A nanobody against a bacterial DUF433 domain-containing protein

The nanobody covers a largely helical surface of a bacterial DUF433 domain-containing protein, where aromatic and aliphatic side chains lie beside an acidic edge. All structures and binding outcomes here are computed, and none comes from a measurement.

The target sequence is: MRTARQTYRTSYPHIIKVDGVCGGQAIIKGTRIAVWHLVGYYYRVGMSVEDIVAEWGYLTPAQVFSALAYYHDHKAEIDAVREQNSYEHWQQEYAHAA

The starting nanobody is: EVQLVESGGGLVQAGGSLRLSCAASGSISRILRMGWYRQAPGKQRVVVASISRRGRTKYSNSVKGRFTISRDNAKNTVYLQMNSLKPEDTAVYYCWLVDINLNYYWGQGTQVTVSS

The two are predicted to dock like this:
Amino acid sequence: MRTARQTYRTSYPHIIKVDGVCGGQAIIKGTRIAVWHLVGYYYRVGMSVEDIVAEWGYLTPAQVFSALAYYHDHKAEIDAVREQNSYEHWQQEYAHAA
Amino acid sequence: EVQLVESGGGLVQAGGSLRLSCAASGSISRILRMGWYRQAPGKQRVVVASISRRGRTKYSNSVKGRFTISRDNAKNTVYLQMNSLKPEDTAVYYCWLVDINLNYYWGQGTQVTVSS
């Protein structure tokens, strides 16, 4: 049996990748919350950082801001993850309204 | 596995009021935001209003001051109070929600018809 999952650091101390967690996506260290989740909460759902911290009582503003900053440095990576996940129904409907 | 059931639609004279309700049921993950969009005949769907779990509201410019969205988190239910209705408000109104996993759901819709 393997004794530990491989962990990959990023240039953001709060943001790591762990084999087998969220498919190896960038996550907030110590959680199963992926960066693409926080990007969706912030940009698509329209939650403020304060809303996100209130909803997730164990997150800090620093962790949330780090995830958003990571996104802006790694847009291609995170946008690919967002496209692979269940945004399609809402995005297709919303795009027609634009 | 989520079901959304709208009610409260109908026919009303211009200047009148209606109150729409939408209850979510089924295998519900934490709901982050619920709202309404509408689709008039021959037109694309447009967002009308939404409300977050914590009560923050958003409205399209065409309904601000006339419509009020509210929610009952214990019942997973969202309401749309529509006042000062205009013929332009005639549409099928669809309830929607987004959960913590960023899954979006919508209902079958309820018809609102505003006669002049």

Residues are numbered sequentially along each chain, without an antibody numbering scheme. At the start, the binder's CDR3 loop lays Leu102 against the target's Trp36, His37, Gly40 and Tyr41, while Ile100 hydrogen-bonds through its backbone to target Tyr41. From CDR1, Leu32 meets target Tyr41, Met47 and Glu55, and Arg33 rests on target Val45. Binder Arg30 and Arg53 form salt bridges with target Glu55, and binder Arg56 forms one with target Asp51. Each round edits the best design so far and is compared with it.

Round 1 puts asparagine in place of the binder's Leu102, and the modelled interaction gets much weaker. Leucine covers the target's patch around Trp36 and Tyr41, whereas the variant has no reliable pose. A polar amide is probably a poor partner for these ring faces. The edit is dropped.

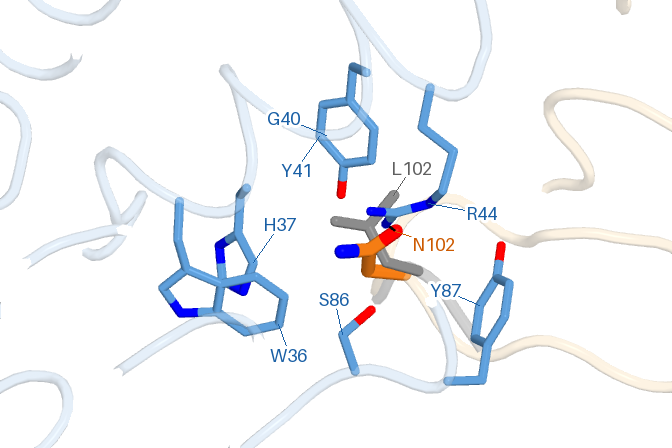
Asparagine (orange, new) in place of binder Leu102 (gray, old), with target residues in blue, including Trp36, His37 and Tyr41. In every panel, a dashed line is a polar contact in that particular model; the description keeps to bonds found in a majority of the models.

Round 2 tries phenylalanine in place of Leu102. The modelled interaction is far weaker, again without a dependable pose. Phenylalanine is hydrophobic too, so the inference is that shape also matters: a broad, rigid ring may not fit where leucine does. Leucine stays.

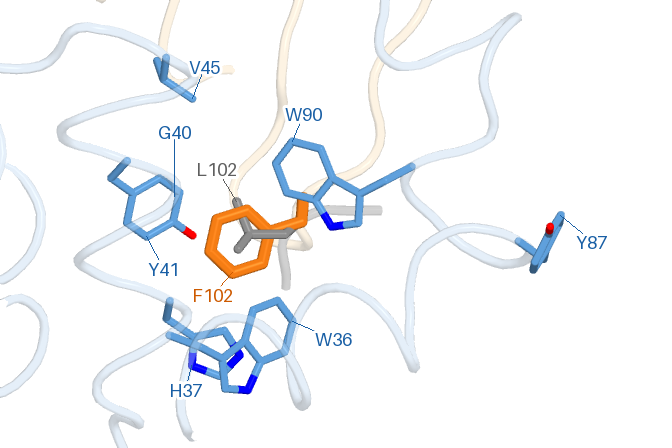
Phenylalanine in place of Leu102, near target Trp36, His37, Gly40 and Tyr41.

With alanine in place of Leu102 in round 3, the modelled interaction weakens sharply. The binder's placement is uncertain, but a lone methyl group presumably leaves bare much of the patch that leucine covers. The edit is discarded.

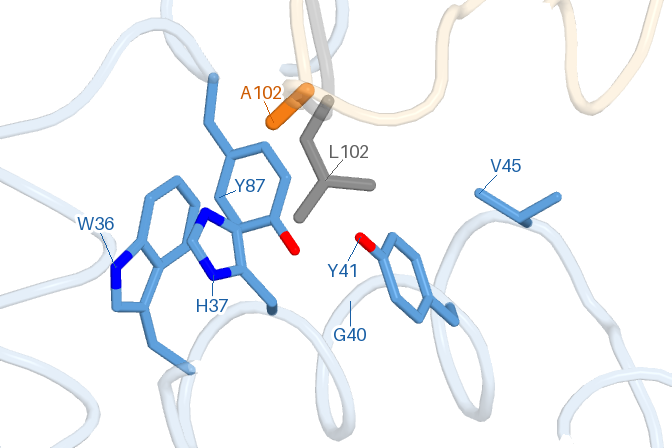
Alanine in place of Leu102, with the variant laid onto the earlier design's pose beside target Trp36, His37 and Tyr41.

Round 4 brings proline in place of Leu102, and the modelled interaction becomes much weaker. No trustworthy pose emerges. Proline has less reach than leucine and restricts the backbone, either of which could disturb the loop. The starting nanobody remains the best design so far.

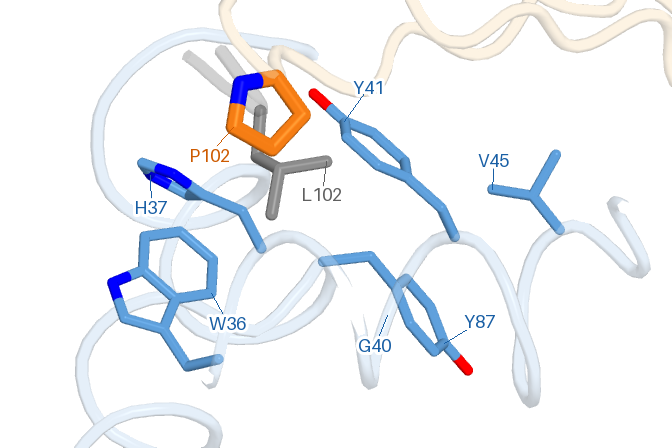
Proline in place of Leu102, near target Trp36, His37, Gly40 and Tyr41.

Round 5 combines arginine in place of Asn103 with tryptophan in place of Tyr104, and the modelled interaction gets stronger. Asn103 has no stable partner, whereas the arginine reaches target Tyr87. Tyr104 lies against target Trp90; the tryptophan instead lies against target Arg44 and makes backbone-to-backbone hydrogen bonds with target Tyr87 and His89. The binder shifts, and its Leu32 now touches target Val45. An indole ring suits an arginine neighbour, but neither edit can be credited alone. Both are carried forward.

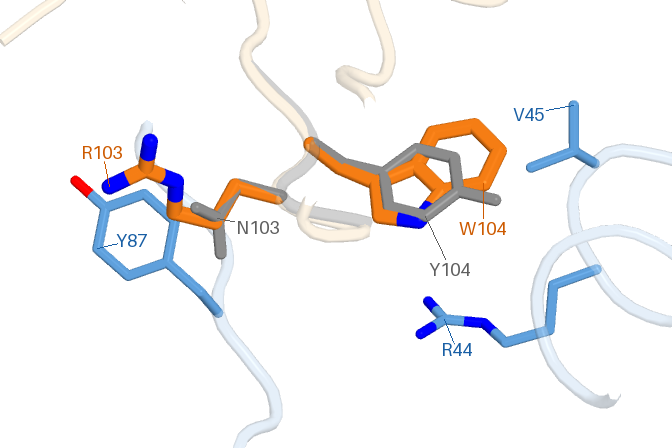
Tryptophan in place of Tyr104 and arginine in place of Asn103, with the old binder laid onto the new pose near target Arg44, Val45 and Tyr87.

In round 6, histidine in place of Asn101 and glutamate in place of Tyr105 leave the modelled interaction about the same. Asn101 only grazes target Trp36, and Tyr105 rests against target Tyr87 and His89; neither replacement holds a contact. The pose moves, and binder Leu32 leaves target Val45. These contacts appear to contribute little. Neither edit is kept.

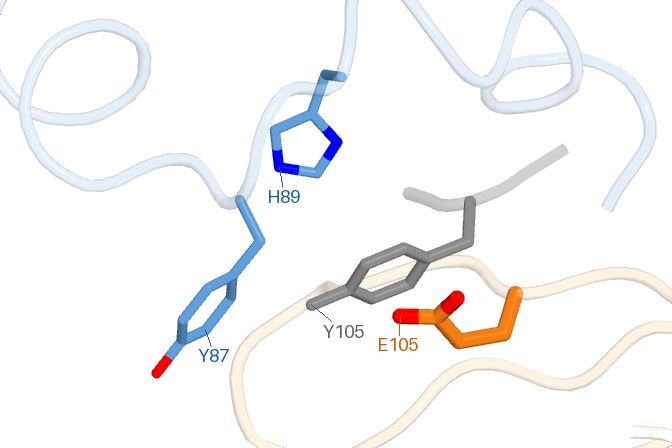
Glutamate in place of Tyr105, beside target Tyr87 and His89.

Round 7 tests isoleucine in place of Tyr105, with little change in the modelled interaction. The binder shifts, and the contacts with target Tyr87 and His89 again disappear. Since an acid and a hydrophobe are both tolerated, the ring seems dispensable. Tyr105 stays.

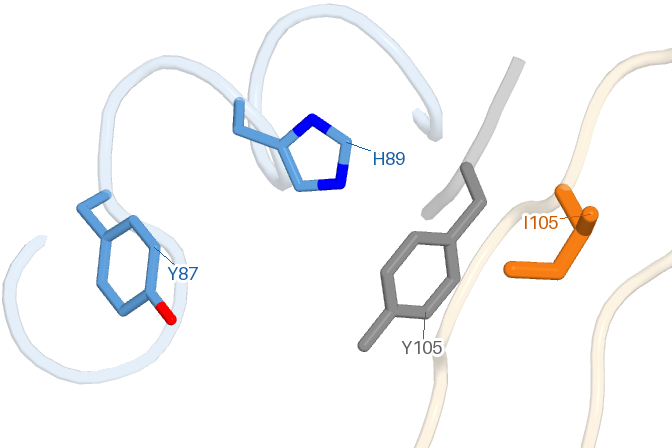
Isoleucine in place of Tyr105, beside target Tyr87 and His89.

Round 8 puts alanine in place of Ile100, and the modelled interaction strengthens. Alanine gives up isoleucine's contact with target Trp56 but retains the backbone hydrogen bond to target Tyr41. Losing a contact does not itself explain a gain. One possibility is that isoleucine, which branches right beside the backbone, sits awkwardly here. Ala100 joins the best design so far.

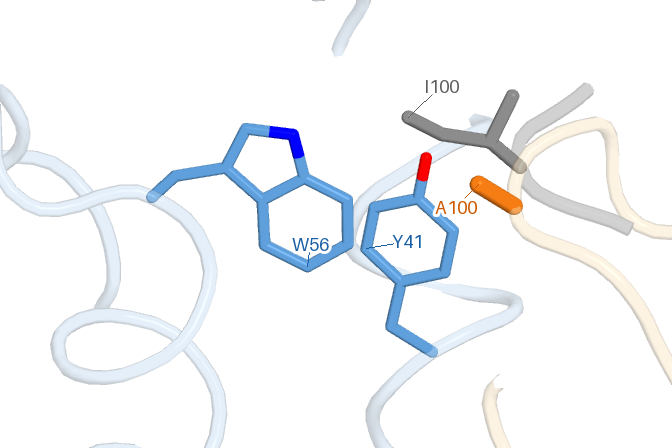
Alanine in place of Ile100, near target Tyr41 and Trp56.

With tyrosine in place of the binder's Arg33 in round 9, the modelled interaction gets far weaker. Arginine both leans on target Val45 and hydrogen-bonds to its backbone. Tyrosine, in a shifted pose, touches target Val45 and Met47 and hydrogen-bonds to Asp51 instead. The new contacts seemingly cannot replace the bond to the backbone. Arg33 is retained.

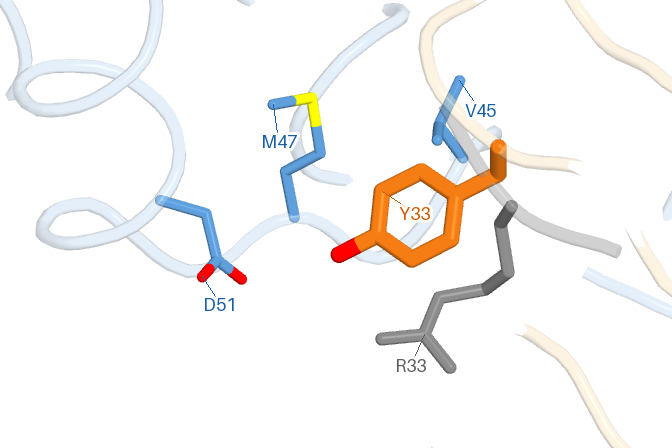
Tyrosine in place of Arg33, with target Val45, Met47 and Asp51.

Round 10 pairs threonine in place of Arg33 with phenylalanine in place of Leu102. The result is a much weaker modelled interaction. Threonine still touches target Val45 but lacks the hydrogen bond. Phenylalanine meets target Gly40 and Tyr41, with a backbone hydrogen bond to the latter, yet loses Trp36 and His37. As the binder shifts, its Leu32 picks up target Met47. Either edit could be costly, and both are dropped.

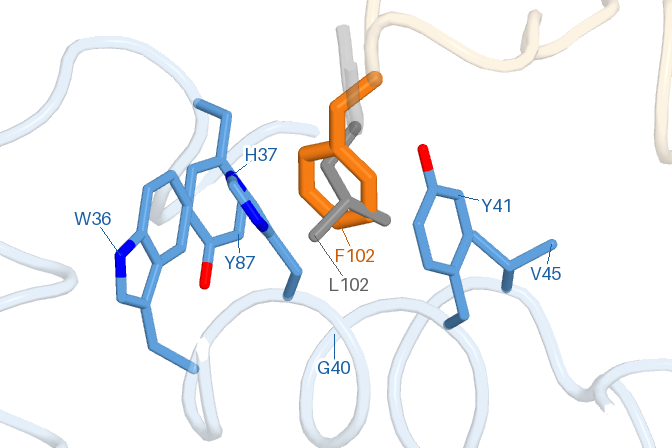
Phenylalanine in place of Leu102, with target Trp36, His37, Gly40 and Tyr41.

Round 11 introduces isoleucine in place of the binder's Leu32, and the modelled interaction weakens greatly. Both isomers touch target Tyr41, Val45 and Trp56, so the contacts do not account for the loss. The pose does shift, suggesting that moving the branch point changes how CDR1 seats on this hydrophobic surface. Leu32 remains.

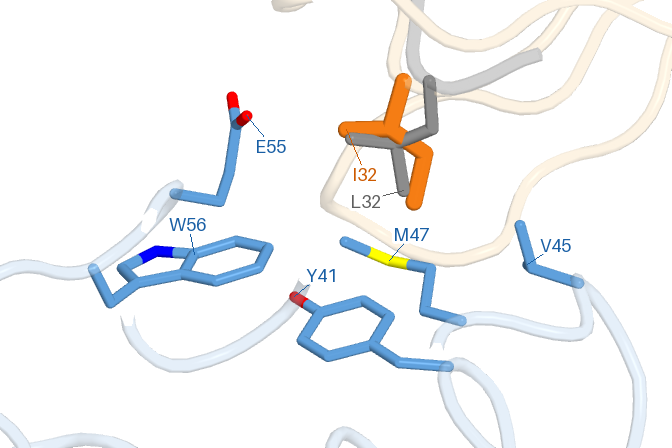
Isoleucine in place of Leu32, near target Tyr41, Val45 and Trp56.

Isoleucine in place of Leu102, in round 12, makes the modelled interaction far weaker. It touches target Trp36, His37, Gly40 and Tyr41 just as leucine does, which leaves the result unexplained. Taken with the other replacements here, it suggests that the patch favors leucine's particular shape. The edit is set aside.

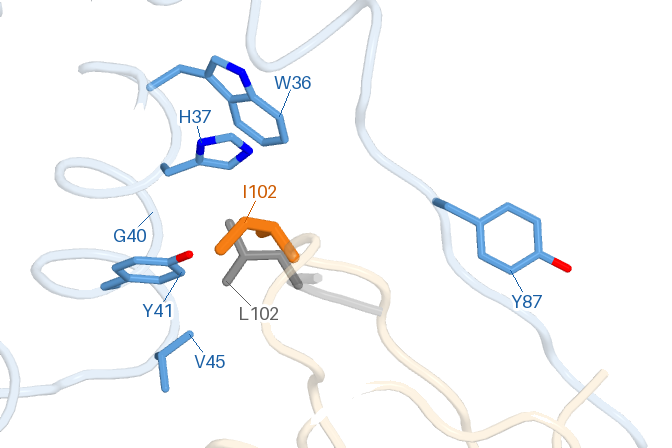
Isoleucine in place of Leu102, against target Trp36, His37, Gly40 and Tyr41.

Round 13 tries methionine in place of Arg33, and the modelled interaction gets weaker. Methionine keeps the contact with target Val45 but cannot donate a hydrogen bond to its backbone. The pose shifts, bringing binder Leu32 against target Met47. The loss is smaller than with tyrosine, perhaps because a flexible, unbranched chain imitates arginine's stem. Arginine stays.

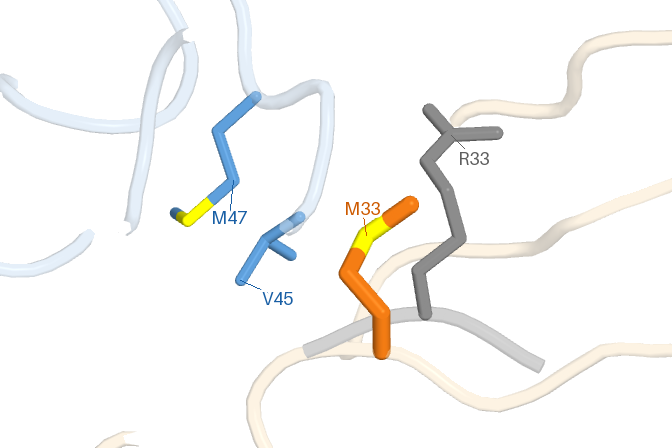
Methionine in place of Arg33, beside target Val45 and Met47.

Round 14 puts leucine in place of Ser52 in CDR2, giving a stronger modelled interaction. Serine has no lasting contact with the target, while leucine reaches target Asp51. The binder adjusts, and its Arg54 gains contact with target Glu55. Leucine cannot pair with an acid's charge, so the benefit probably comes from filling space or reseating the loop. Leu52 is carried forward.

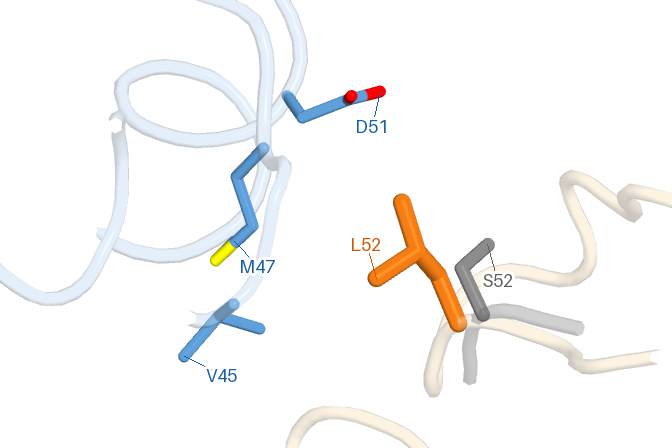
Leucine in place of Ser52, near target Val45, Met47 and Asp51.

In round 15, serine in place of the binder's Arg56 leaves the modelled interaction essentially unchanged. Arginine hydrogen-bonds to the backbone of target Gly46 and forms a salt bridge with Asp51; serine does neither, and the pose shifts. Such bonds may yield little net gain when water can satisfy the same groups. The edit is not adopted.

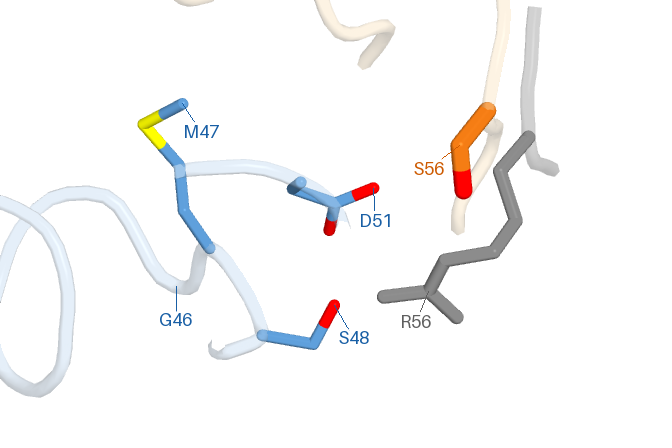
Serine in place of binder Arg56, near target Gly46 and Asp51.

Round 16 returns to tyrosine in place of Arg33, now with Leu52 present, and the modelled interaction is much weaker. Tyrosine touches target Val45 without arginine's bond to its backbone. Binder Trp104 gains target His89, but binder Leu32 and Val98 lose target Val45, and binder Arg54 loses target Glu55. Arg33 may therefore help hold its neighbours in position, and it is kept.

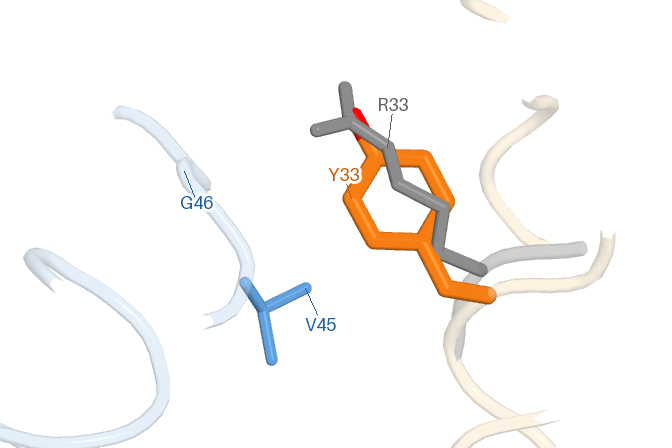
Tyrosine in place of Arg33, beside target Val45 and Gly46.

With leucine in place of Ala100 in round 17, the modelled interaction holds about steady. The backbone hydrogen bond to target Tyr41 persists, although binder Leu32 loses target Val45 and binder Arg54 loses target Glu55. Leucine is as large as isoleucine, so the gain in round 8 more likely reflects branching than size. Ala100 stays.

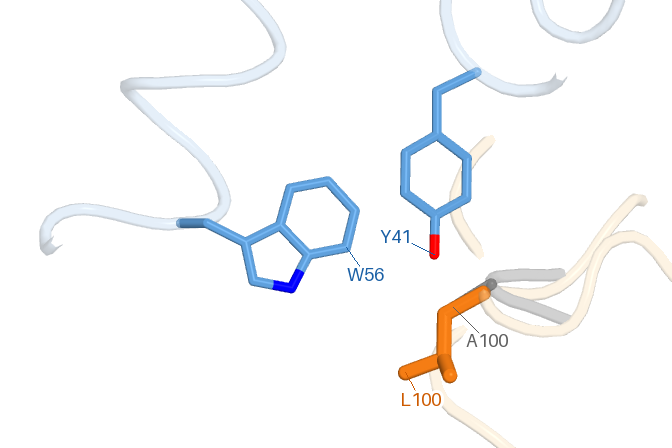
Leucine in place of Ala100, near target Tyr41 and Trp56.

Round 18 tests leucine in place of the binder's Arg54, and the modelled interaction hardly changes. Arginine touches target Ala54 and Glu55, while leucine touches only Ala54. This arginine makes no salt bridge, which may be why its charge is expendable. The edit is not kept.

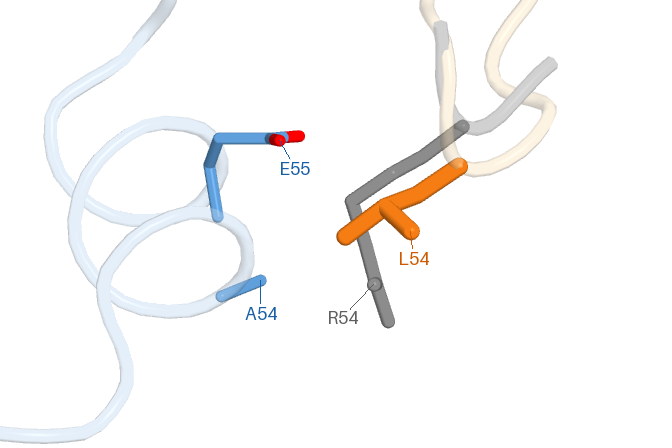
Leucine in place of binder Arg54, beside target Ala54 and Glu55.

Round 19 puts threonine in place of Arg103, and the modelled interaction stays about level. Neither side chain has a persistent target contact in this pose, so the arginine appears unimportant by this stage. The best design so far stands.

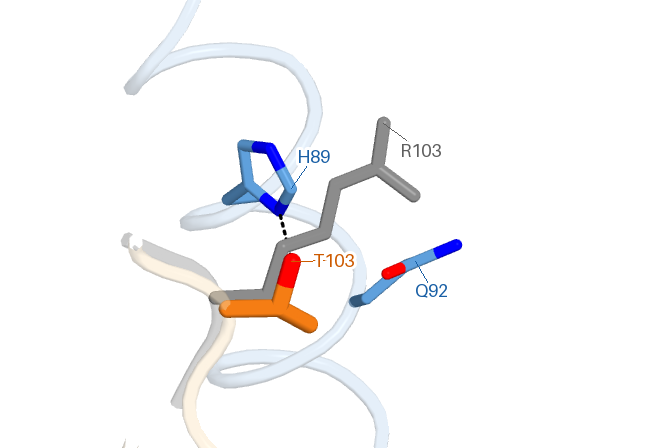
Threonine in place of Arg103, with target His89 and Gln92.

The best design overall is the one from round 14, carrying Leu52, Ala100, Arg103 and Trp104. Its modelled interaction is far stronger than that of the starting nanobody, and its interface is predicted with confidence. The framework also takes part, with binder Arg45 against target Ala97 and binder Trp106 against target Trp90.

The final sequence is: EVQLVESGGGLVQAGGSLRLSCAASGSISRILRMGWYRQAPGKQRVVVASILRRGRTKYSNSVKGRFTISRDNAKNTVYLQMNSLKPEDTAVYYCWLVDANLRWYWGQGTQVTVSS

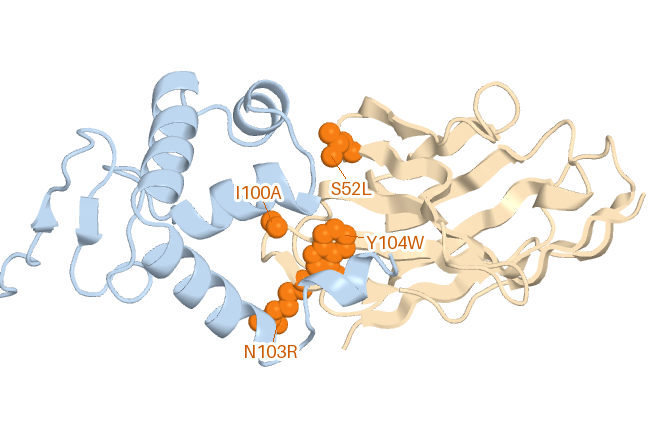
The whole final complex, with the target pale blue, the binder pale orange and the side chains that differ from the start as orange spheres.

For this target, the predictions favor an interface carried by binder positions 102, 32 and 33. Leucine at 102 covers target Trp36, His37, Gly40 and Tyr41, and leucine at 32 meets target Tyr41, Val45 and Trp56. Arginine at 33 hydrogen-bonds to the backbone of target Val45. Around these, they favor leucine at 52 against target Asp51, and alanine or leucine at 100 with its backbone bonded to target Tyr41. Tryptophan at 104, against target Arg44, belongs to a favorable pair of edits but is never tested alone. Binder Arg30 and Arg53 keep their salt bridges to target Glu55, though their contribution is also untested.

Binder positions 54, 56, 101, 103 and 105 appear tolerant of the replacements tried. The predictions argue against isoleucine at 32, 100 or 102, against polar, small, cyclic or aromatic substitutes at 102, and against giving up the backbone-bonding arginine at 33.